Fitting a helical minibinder to a TNase-like protein

How does a binder grip a surface where oily side chains sit beside charged ones? Covering a leucine is usually favorable, but covering a glutamate strips away water that something must replace. This site, on a TNase-like domain-containing protein from Actinomycetes, poses that problem with helices bearing both kinds of residue and a neighboring loop of proline, tyrosine and glutamate.

The target sequence is: MYDVVGVIDGDTIAVRIDGKREKIRIIGLDTPETRKPNTPVQCFGKEASSHMQSLVQSKQVQLAADSSQGDRDKYGRLLRHVFVGGTTNVALAQIEGGYGREETYDGPYEHRLEYLAAQNQAKNAHRGTWGPPCNGFHQDDAGSSAAASTSAAPAPSTPVAPAAPSSPAGAGSTGGACAIKGNINSKGAKIAHAPGSATYDKTVITPSKGERMFCSAAEAIAAGWRMAND

The starting binder, 77 residues long, is: SEFERASREFLAAIERFEREIDRLEGDTREKREFELTYRRAERAYERAIAAGPSSLTAVKFSLAGLKIIIDEVIEAQ

Structure prediction before any mutation:
């Protein structure tokens, strides 16, 4: 586990390894540019950087090398997969939310199948950079307030636009609402219910019991719930 | 269970992917990259079975991603 000491961009973080600050370029993830010299901030770039901060800032991360990718890129940055809390793949969370895209630089890498699926889901749901006003990736930031659709950091003016979920929904993710019901039964089993399941309407969430709502099936599973068999 | 169904579908897709790769002619970089993707998919399946139902989301995503890559290998034929 390594301390995160900075977020450089939506796809690049700084960690401390053996007392040294090291830049990590996250394998398979490309986000809109915010800090490239002589390059304007791209549409959704600030949002992608802020979302990375929400994932990793003030936390420890696990780093995994990938033998297919080498250790460092030509700029000396470590090429790593990055995980928070043992289960949260930060690249997957960025891509699923529409904060970045899948990028294959030097051949197939671990988790690429997951990233491709997450990208298609984000595109189809018009999340983040894939929705208005960016309507794509690597778009210029025209200075429109609509270019900064919902980010992880709340804008006070419009609560209507949904934040992209951090992980892909199985079945039953709802775009603007956290509708997955995380129930704890009398035996202490953690069972999550998606909208439209047979028991969803009858499930009552009691927060004092540790029950909670989730924004996706993946979030519920990451928190220790299983999806109901109905 | 949902995990058991998703895992069976993922394994079946992996087996189909292997057959579609075998239809590619020659020893090209593209074929070698598909073969690497196939080996990683096999390892992902093995890890998912070892972890059990907690890996359901990873299995679903890997299956969806593999279907995309299967379409790519078919286009390459």
């Amino acid at each position: 586990m390594y301390d995160v000491v900075g977020v450089i961009d939506g796809d690049t973080i700084a960690v401390r390894i053996d007392g040294k600050r090291e830049k990590i370029r996250i394998i398979g993830l490309d986000t809109p540019e915010t800090r490239k010299p002589n390059t304007p901030v791209q549409c959704f770039g600030k949002e992608a950087s802020s979302h990375m901060q929400s994932l990793v800032q003030s936390k420890q991360v696990q780093l995994a090398a990938d033998s297919s990718q080498g250790d460092r890129d030509k700029y000396g940055r470590l090429l790593r997969h990055v995980f928070v809390g043992g289960t949260t793949n930060v690249a997957l969370a960025q891509i699923e939310g529409g904060y970045g895209r899948e990028e294959t630089y030097d051949g197939p890498y671990e988790h690429r199948l997951e990233y491709l699926a997450a990208q298609n889901q984000a595109k189809n749901a018009h999340r983040g950079t894939w929705g208005p006003p960016c309507n794509g990736f690597h778009q210029d930031d025209a200075g429109s307030s609509a270019a900064a659709s919902t980010s992880a950091a709340p804008a006070p003016s419009t609560p209507v636009a949904p934040a992209a979920p951090s992980s892909p929904a199985g079945a039953g993710s709802t775009g603007g609402a956290c509708a997955i019901k995380g129930n704890i039964n009398s035996k202490g089993a953690k069972i999550a219910h998606a909208p439209g399941s047979a028991t969803y309407d009858k499930t009552v969430i009691t927060p004092s019991k540790g029950e909670r709502m989730f924004c996706s099936a993946a979030e519920a599973i990451a928190a220790g719930w299983r999806m109901a068999n109905d | 269970s949902e995990f058991e169904r998703a895992s069976r579908e993922f394994l079946a897709a992996i087996e189909r992917f292997e057959r579609e790769i075998d239809r590619l002619e020659g020893d090209t970089r593209e074929k070698r990259e598909f073969e690497l993707t196939y080996r990683r998919a096999e390892r992902a399946y093995e890890r998912a079975i070892a972890a059990g139902p907690s890996s359901l989301t990873a299995v679903k995503f890997s299956l969806a991603g593999l279907k995309i890559i299967i379409d790519e290998v078919i286009e390459a034929q």

All the structures and outcomes here come from computational prediction and assessment of the interface, rather than from measurement.

At the start, the binder's second helix faces the loop. Its E33 and L36 rest on target P108, while its R40 and R47 form salt bridges with target E110. The third helix meets the target's helices through binder F61, L66, I68 and I69. Each variant is made from the best design so far.

Variant 1. Benchmarked against the starting design, S62R ranks far lower for predicted binding. The serine, on the binder's third helix, only grazes target L113 and E114. With arginine, the binder cannot be placed reliably, so there are no new contacts to interpret. A salt bridge to E114 might look tempting, but there is probably too little room for so long a side chain. S62 stays.

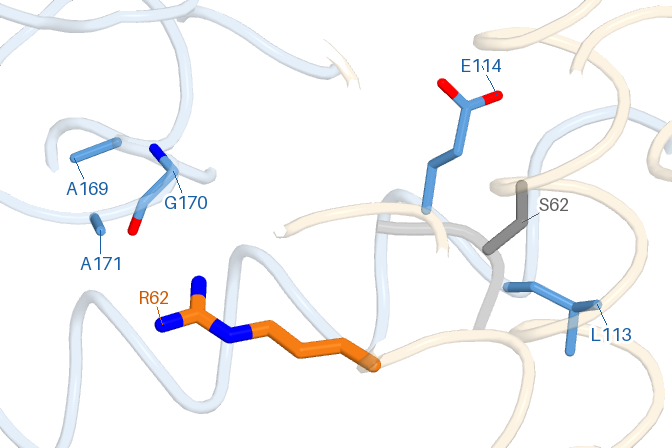
S62R is laid onto the earlier design's pose near target L113 and E114, with the old side chain gray, the new one orange and target residues blue. Dashes in these pictures mark polar contacts in a single prediction; some don't hold up in repeat predictions, and the text doesn't count them.

Variant 2. With the starting design still the baseline, L66K sharply lowers predicted affinity. Binder L66, also on the third helix, lies against target L113, and the lysine variant has no dependable bound arrangement. The likely cost is putting a charge where two nonpolar side chains meet. The leucine is kept.

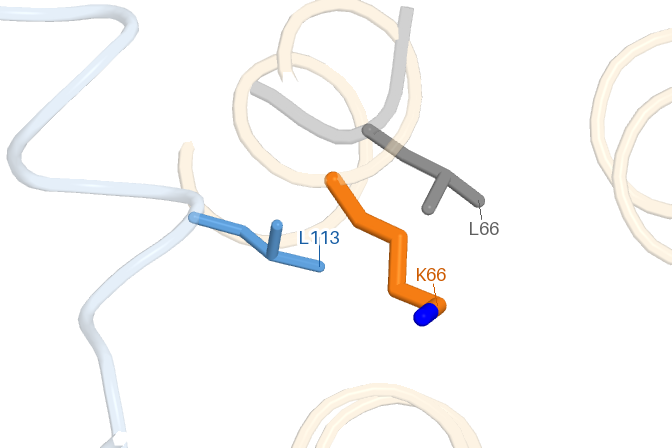
L66K is laid onto the earlier design's pose beside target L113.

Variant 3. With F61R in place, the binder is predicted to bind better. The phenylalanine lies against target E96, E114, A117, A118 and Q121, a rather polar setting for a hydrocarbon ring. In a shifted pose, arginine forms salt bridges with both glutamates and rests against target L92 and E114. Matching the negative charge plausibly explains the gain, and this becomes the best design so far.

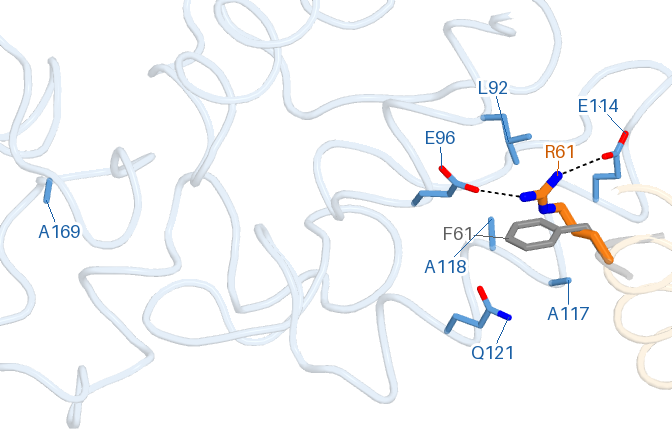
F61R is shown among target residues including L92, E96, E114 and Q121.

Variant 4. Evaluated together, A58S and I69V give stronger predicted binding than the best design so far. Both are on the third helix. Where alanine merely brushes target E114, serine makes a hydrogen bond to it, and the smaller valine contacts target L113 where isoleucine contacts target L116. Either change could help, and their effects cannot be separated. Both are carried forward.

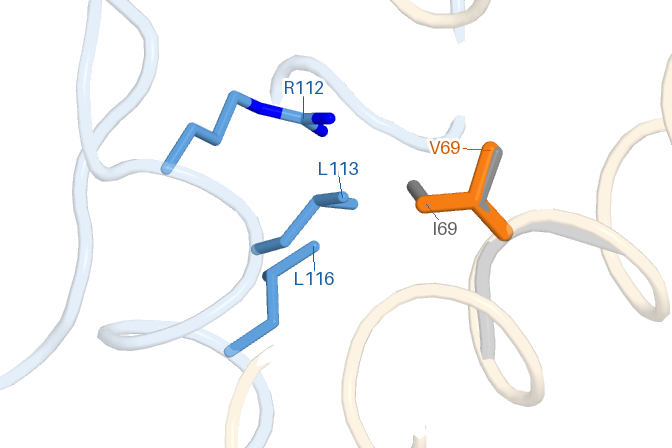
I69V is shown near target R112, L113 and L116, with the old binder laid onto the new pose.

Variant 5. The replacement modeled here is L66F, and it appears to impair binding severely. Like leucine, phenylalanine touches target L113, but the binder moves. Being hydrophobic seems insufficient at this position, perhaps because a broad, rigid ring fits poorly in the space leucine occupies. L66 stays.

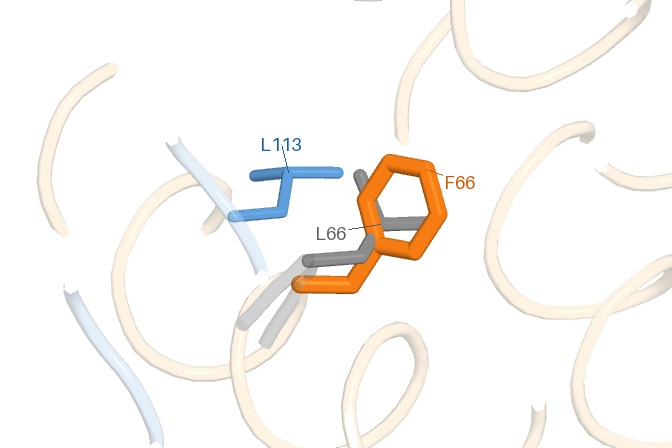
L66F is shown beside target L113, with the old binder laid onto the new pose.

Variant 6. Compared with the best design so far, L36F ranks lower for predicted binding. On the second helix, leucine touches target P108, while the ring also reaches target S68 and Y109. The pose changes and binder T37 meets target L113, but binder R40 loses its salt bridge to target D66, its hydrogen bond to S68 and its contact with Y109. The rearrangement may cost more than the ring gains, and the replacement is dropped.

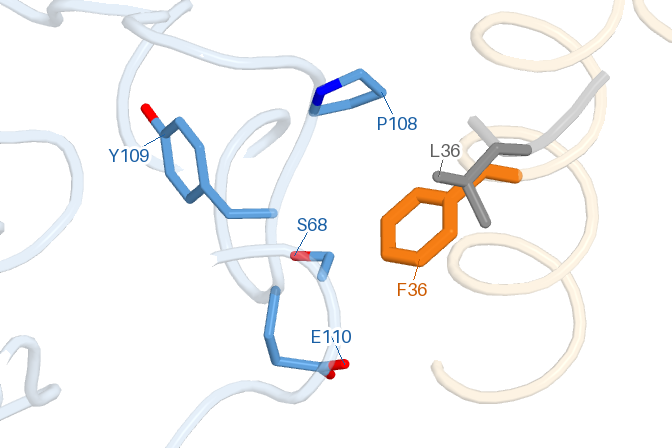
L36F is shown with target S68, P108, Y109 and E110.

Variant 7. Against the same baseline, G65L greatly lowers predicted affinity. This third-helix glycine sits just within reach of target L113, L116 and A117, and with leucine no trustworthy complex emerges. Although leucine generally suits a helix better, the absence of a side chain probably lets the two proteins approach closely here. G65 is retained.

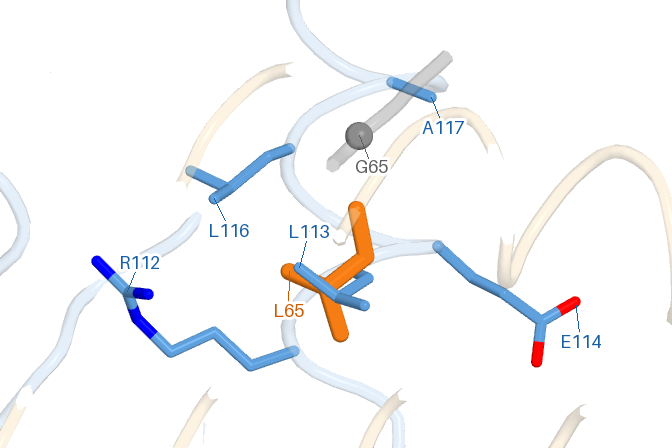
G65L is laid onto the earlier design's pose near target L113, L116 and A117.

Variant 8. With R61Y in place, the binder is expected to bind about as well as the best design so far. Tyrosine gives up arginine's salt bridges, but in an altered pose it lies against target L92, E96 and E114 and hydrogen bonds to target E96 and Q121. Both residues combine bulk with a polar tip that phenylalanine lacks, which suggests that polar partnering matters more than charge itself. R61 remains.

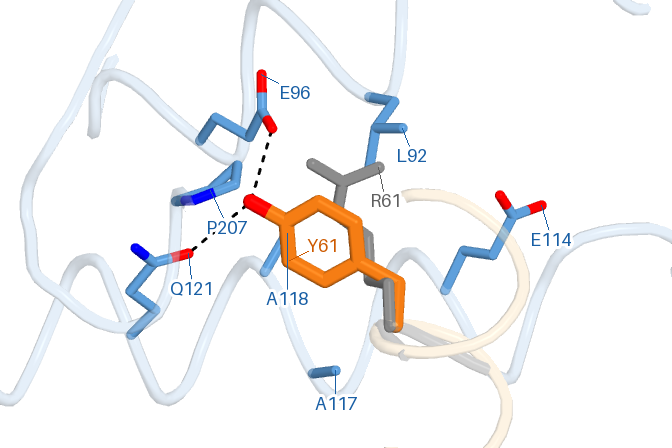
R61Y is shown near target L92, E96, E114 and Q121, with the old binder laid onto the new pose.

Variant 9. On evaluation, V73L roughly matches the best design so far in predicted binding strength. Neither side chain keeps a consistent contact with the target from this spot, late in the third helix, so the extra carbon presumably has little to act on. V73 stays.

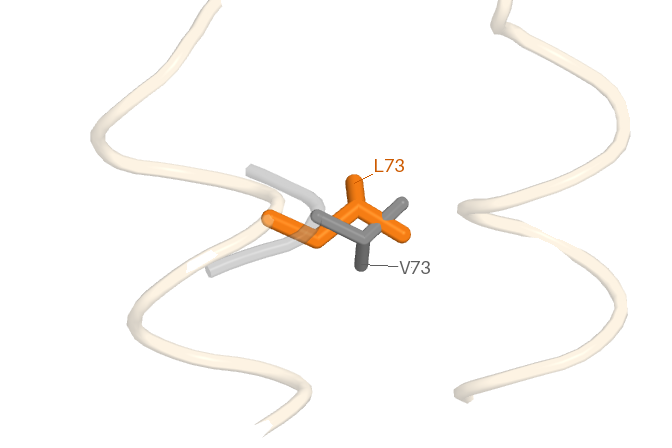
V73L is shown with the old binder laid onto the new pose and no target residue close enough to draw.

Variant 10. Here the modeled replacement is R40L, and it appears to enhance binding. On the second helix, arginine forms salt bridges with target D66 and E110, hydrogen bonds to target S68 and the P108 backbone, and leans on Y109 and E110. Leucine gives up all those polar links and, as the binder shifts, settles against target P108, Y109 and E110. Exposed polar bonds compete with water, so a nonpolar cover for this loop may be worth more. R40L is carried forward.

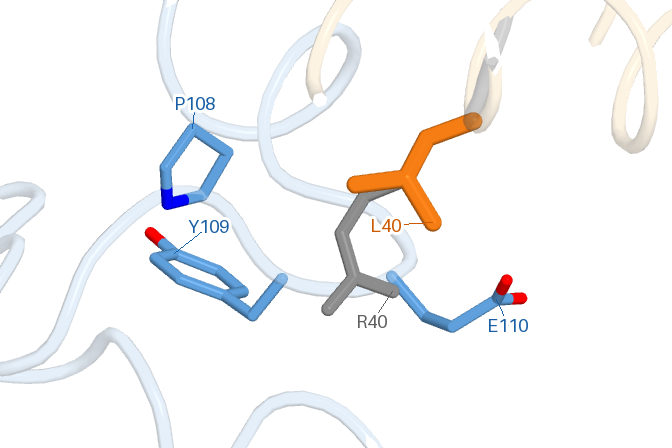
R40L is shown with target P108, Y109 and E110, with the old binder laid onto the new pose.

Variant 11. Benchmarked against the best design so far, A64L with K67L ranks about equally for predicted binding. On the third helix, A64 skims target A117, and L64 only skims A117 and Q121. Position 67 has no lasting target contact with either side chain. The pose moves, but both positions seem too peripheral to matter, and neither replacement is kept.

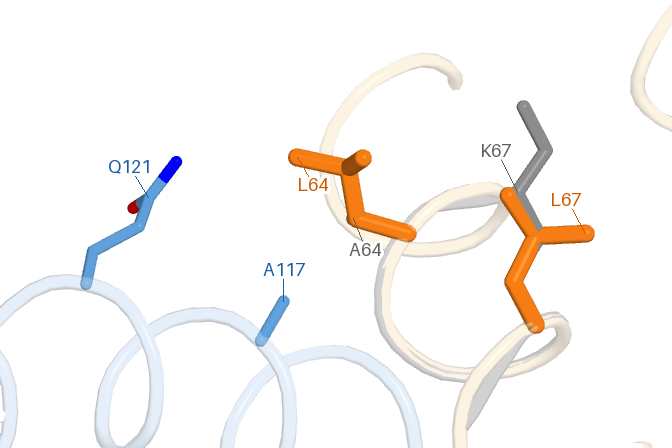
A64L and K67L are shown with target A117 and Q121, with the old binder laid onto the new pose.

Variant 12. Relative to the best design so far, A64M with D71H keeps predicted affinity near baseline. Methionine, like alanine, makes only glancing contact with target A117, and binder position 71 engages the target neither before nor after. The binder shifts with no evident new interaction from either residue, and both replacements are left behind.

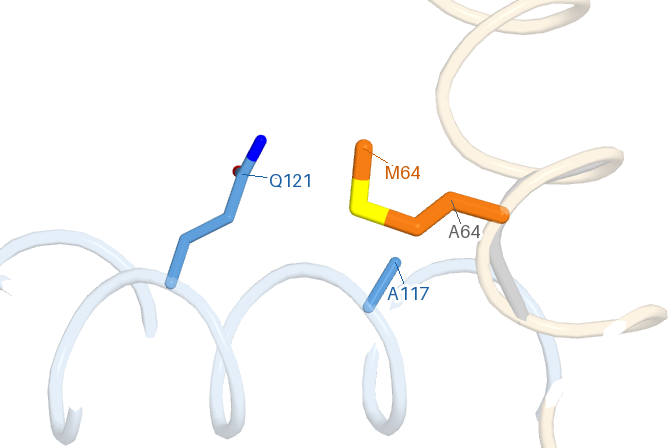
A64M is shown near target A117 and Q121, with the old binder laid onto the new pose.

Variant 13. With E33L in place, predicted binding is about the same as for the best design so far. Glutamate and leucine both rest on target P108 from the second helix, although the pose differs. The carbon stem of glutamate may already supply the contact that the proline can use. E33 stays.

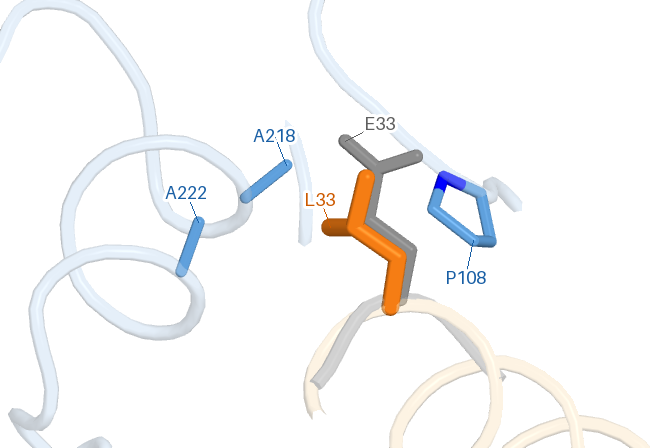
E33L is shown near target P108, with the old binder laid onto the new pose.

Variant 14. Once evaluated, A64F is predicted to bind about as strongly as the best design so far. The ring turns alanine's light touch on target A117 into real contact with A117 and N120. However, the binder moves and its I68 loses contact with target N120, so the gain and loss may cancel. A64 is retained.

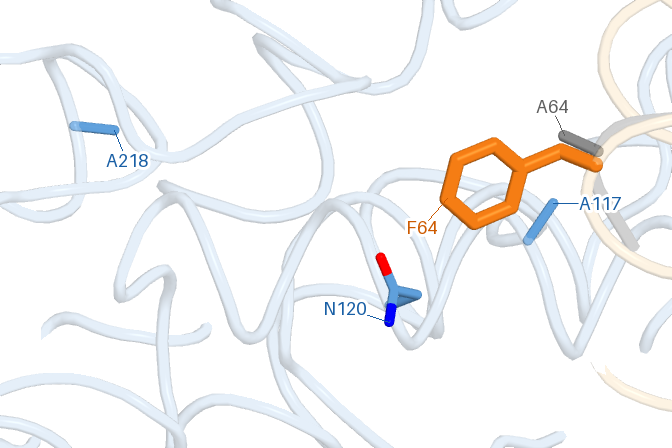
A64F is shown near target A117 and N120.

Variant 15. The change modeled in this case is L66Y, and it appears to weaken binding greatly. Tyrosine still meets target L113, and in the shifted pose binder F10 and V69 gain contact with it too. Those added contacts do not explain the drop. As with phenylalanine, the ring may be a poor shape for this space, and L66 stays.

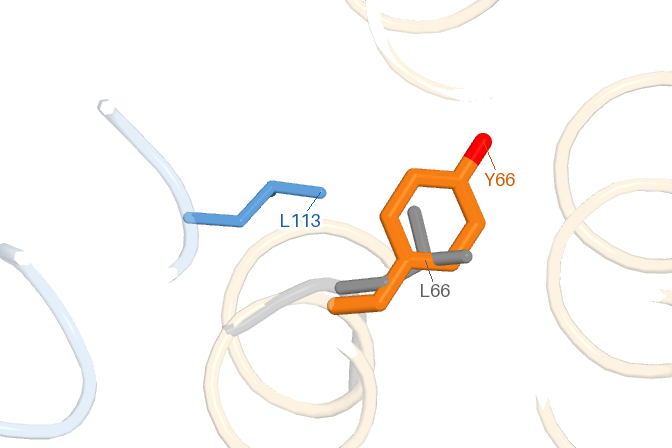
L66Y is shown beside target L113, with the old binder laid onto the new pose.

The best design overall is variant 10, which carries R40L, A58S, F61R and I69V. It ranks far above the start for predicted binding, and its interface is modeled with confidence.

Its sequence is: SEFERASREFLAAIERFEREIDRLEGDTREKREFELTYRLAERAYERAIAAGPSSLTSVKRSLAGLKIVIDEVIEAQ

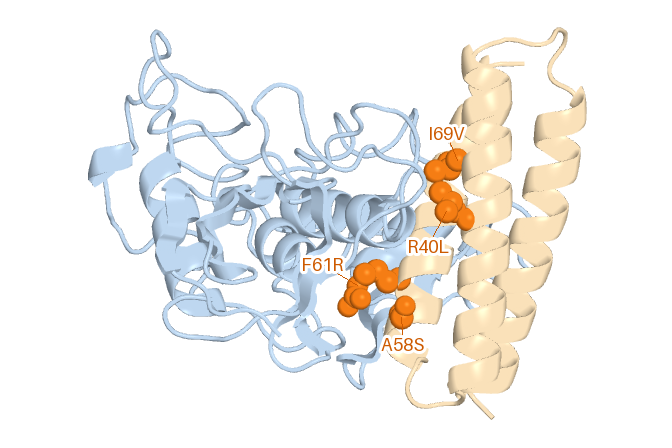
The final complex is shown with the target pale blue, the binder pale orange and the side chains that differ from the start as orange spheres.

So what does this target want? Along its P108 to E110 loop, the predictions favor moderately sized nonpolar side chains, with leucine preferred to phenylalanine at binder position 36 and to arginine at 40. In the final model, binder E33 and T37 also touch P108, while binder R43 and R47 pair with the charge of E110.

Facing target E96 and E114, the predictions favor a large side chain with a polar tip at binder position 61, either arginine or tyrosine. Binder S58 adds a hydrogen bond to E114, though its benefit is seen only together with V69. Binder L66 covers target L113, and binder I68 lies against target L116 and N120.

The predictions argue most strongly against disturbing the binder around target L113. They favor keeping S62 and G65 small, and avoiding lysine or an aromatic ring in place of L66. The replacements tried at binder positions 33, 64, 67, 71 and 73 bring no clear predicted gain.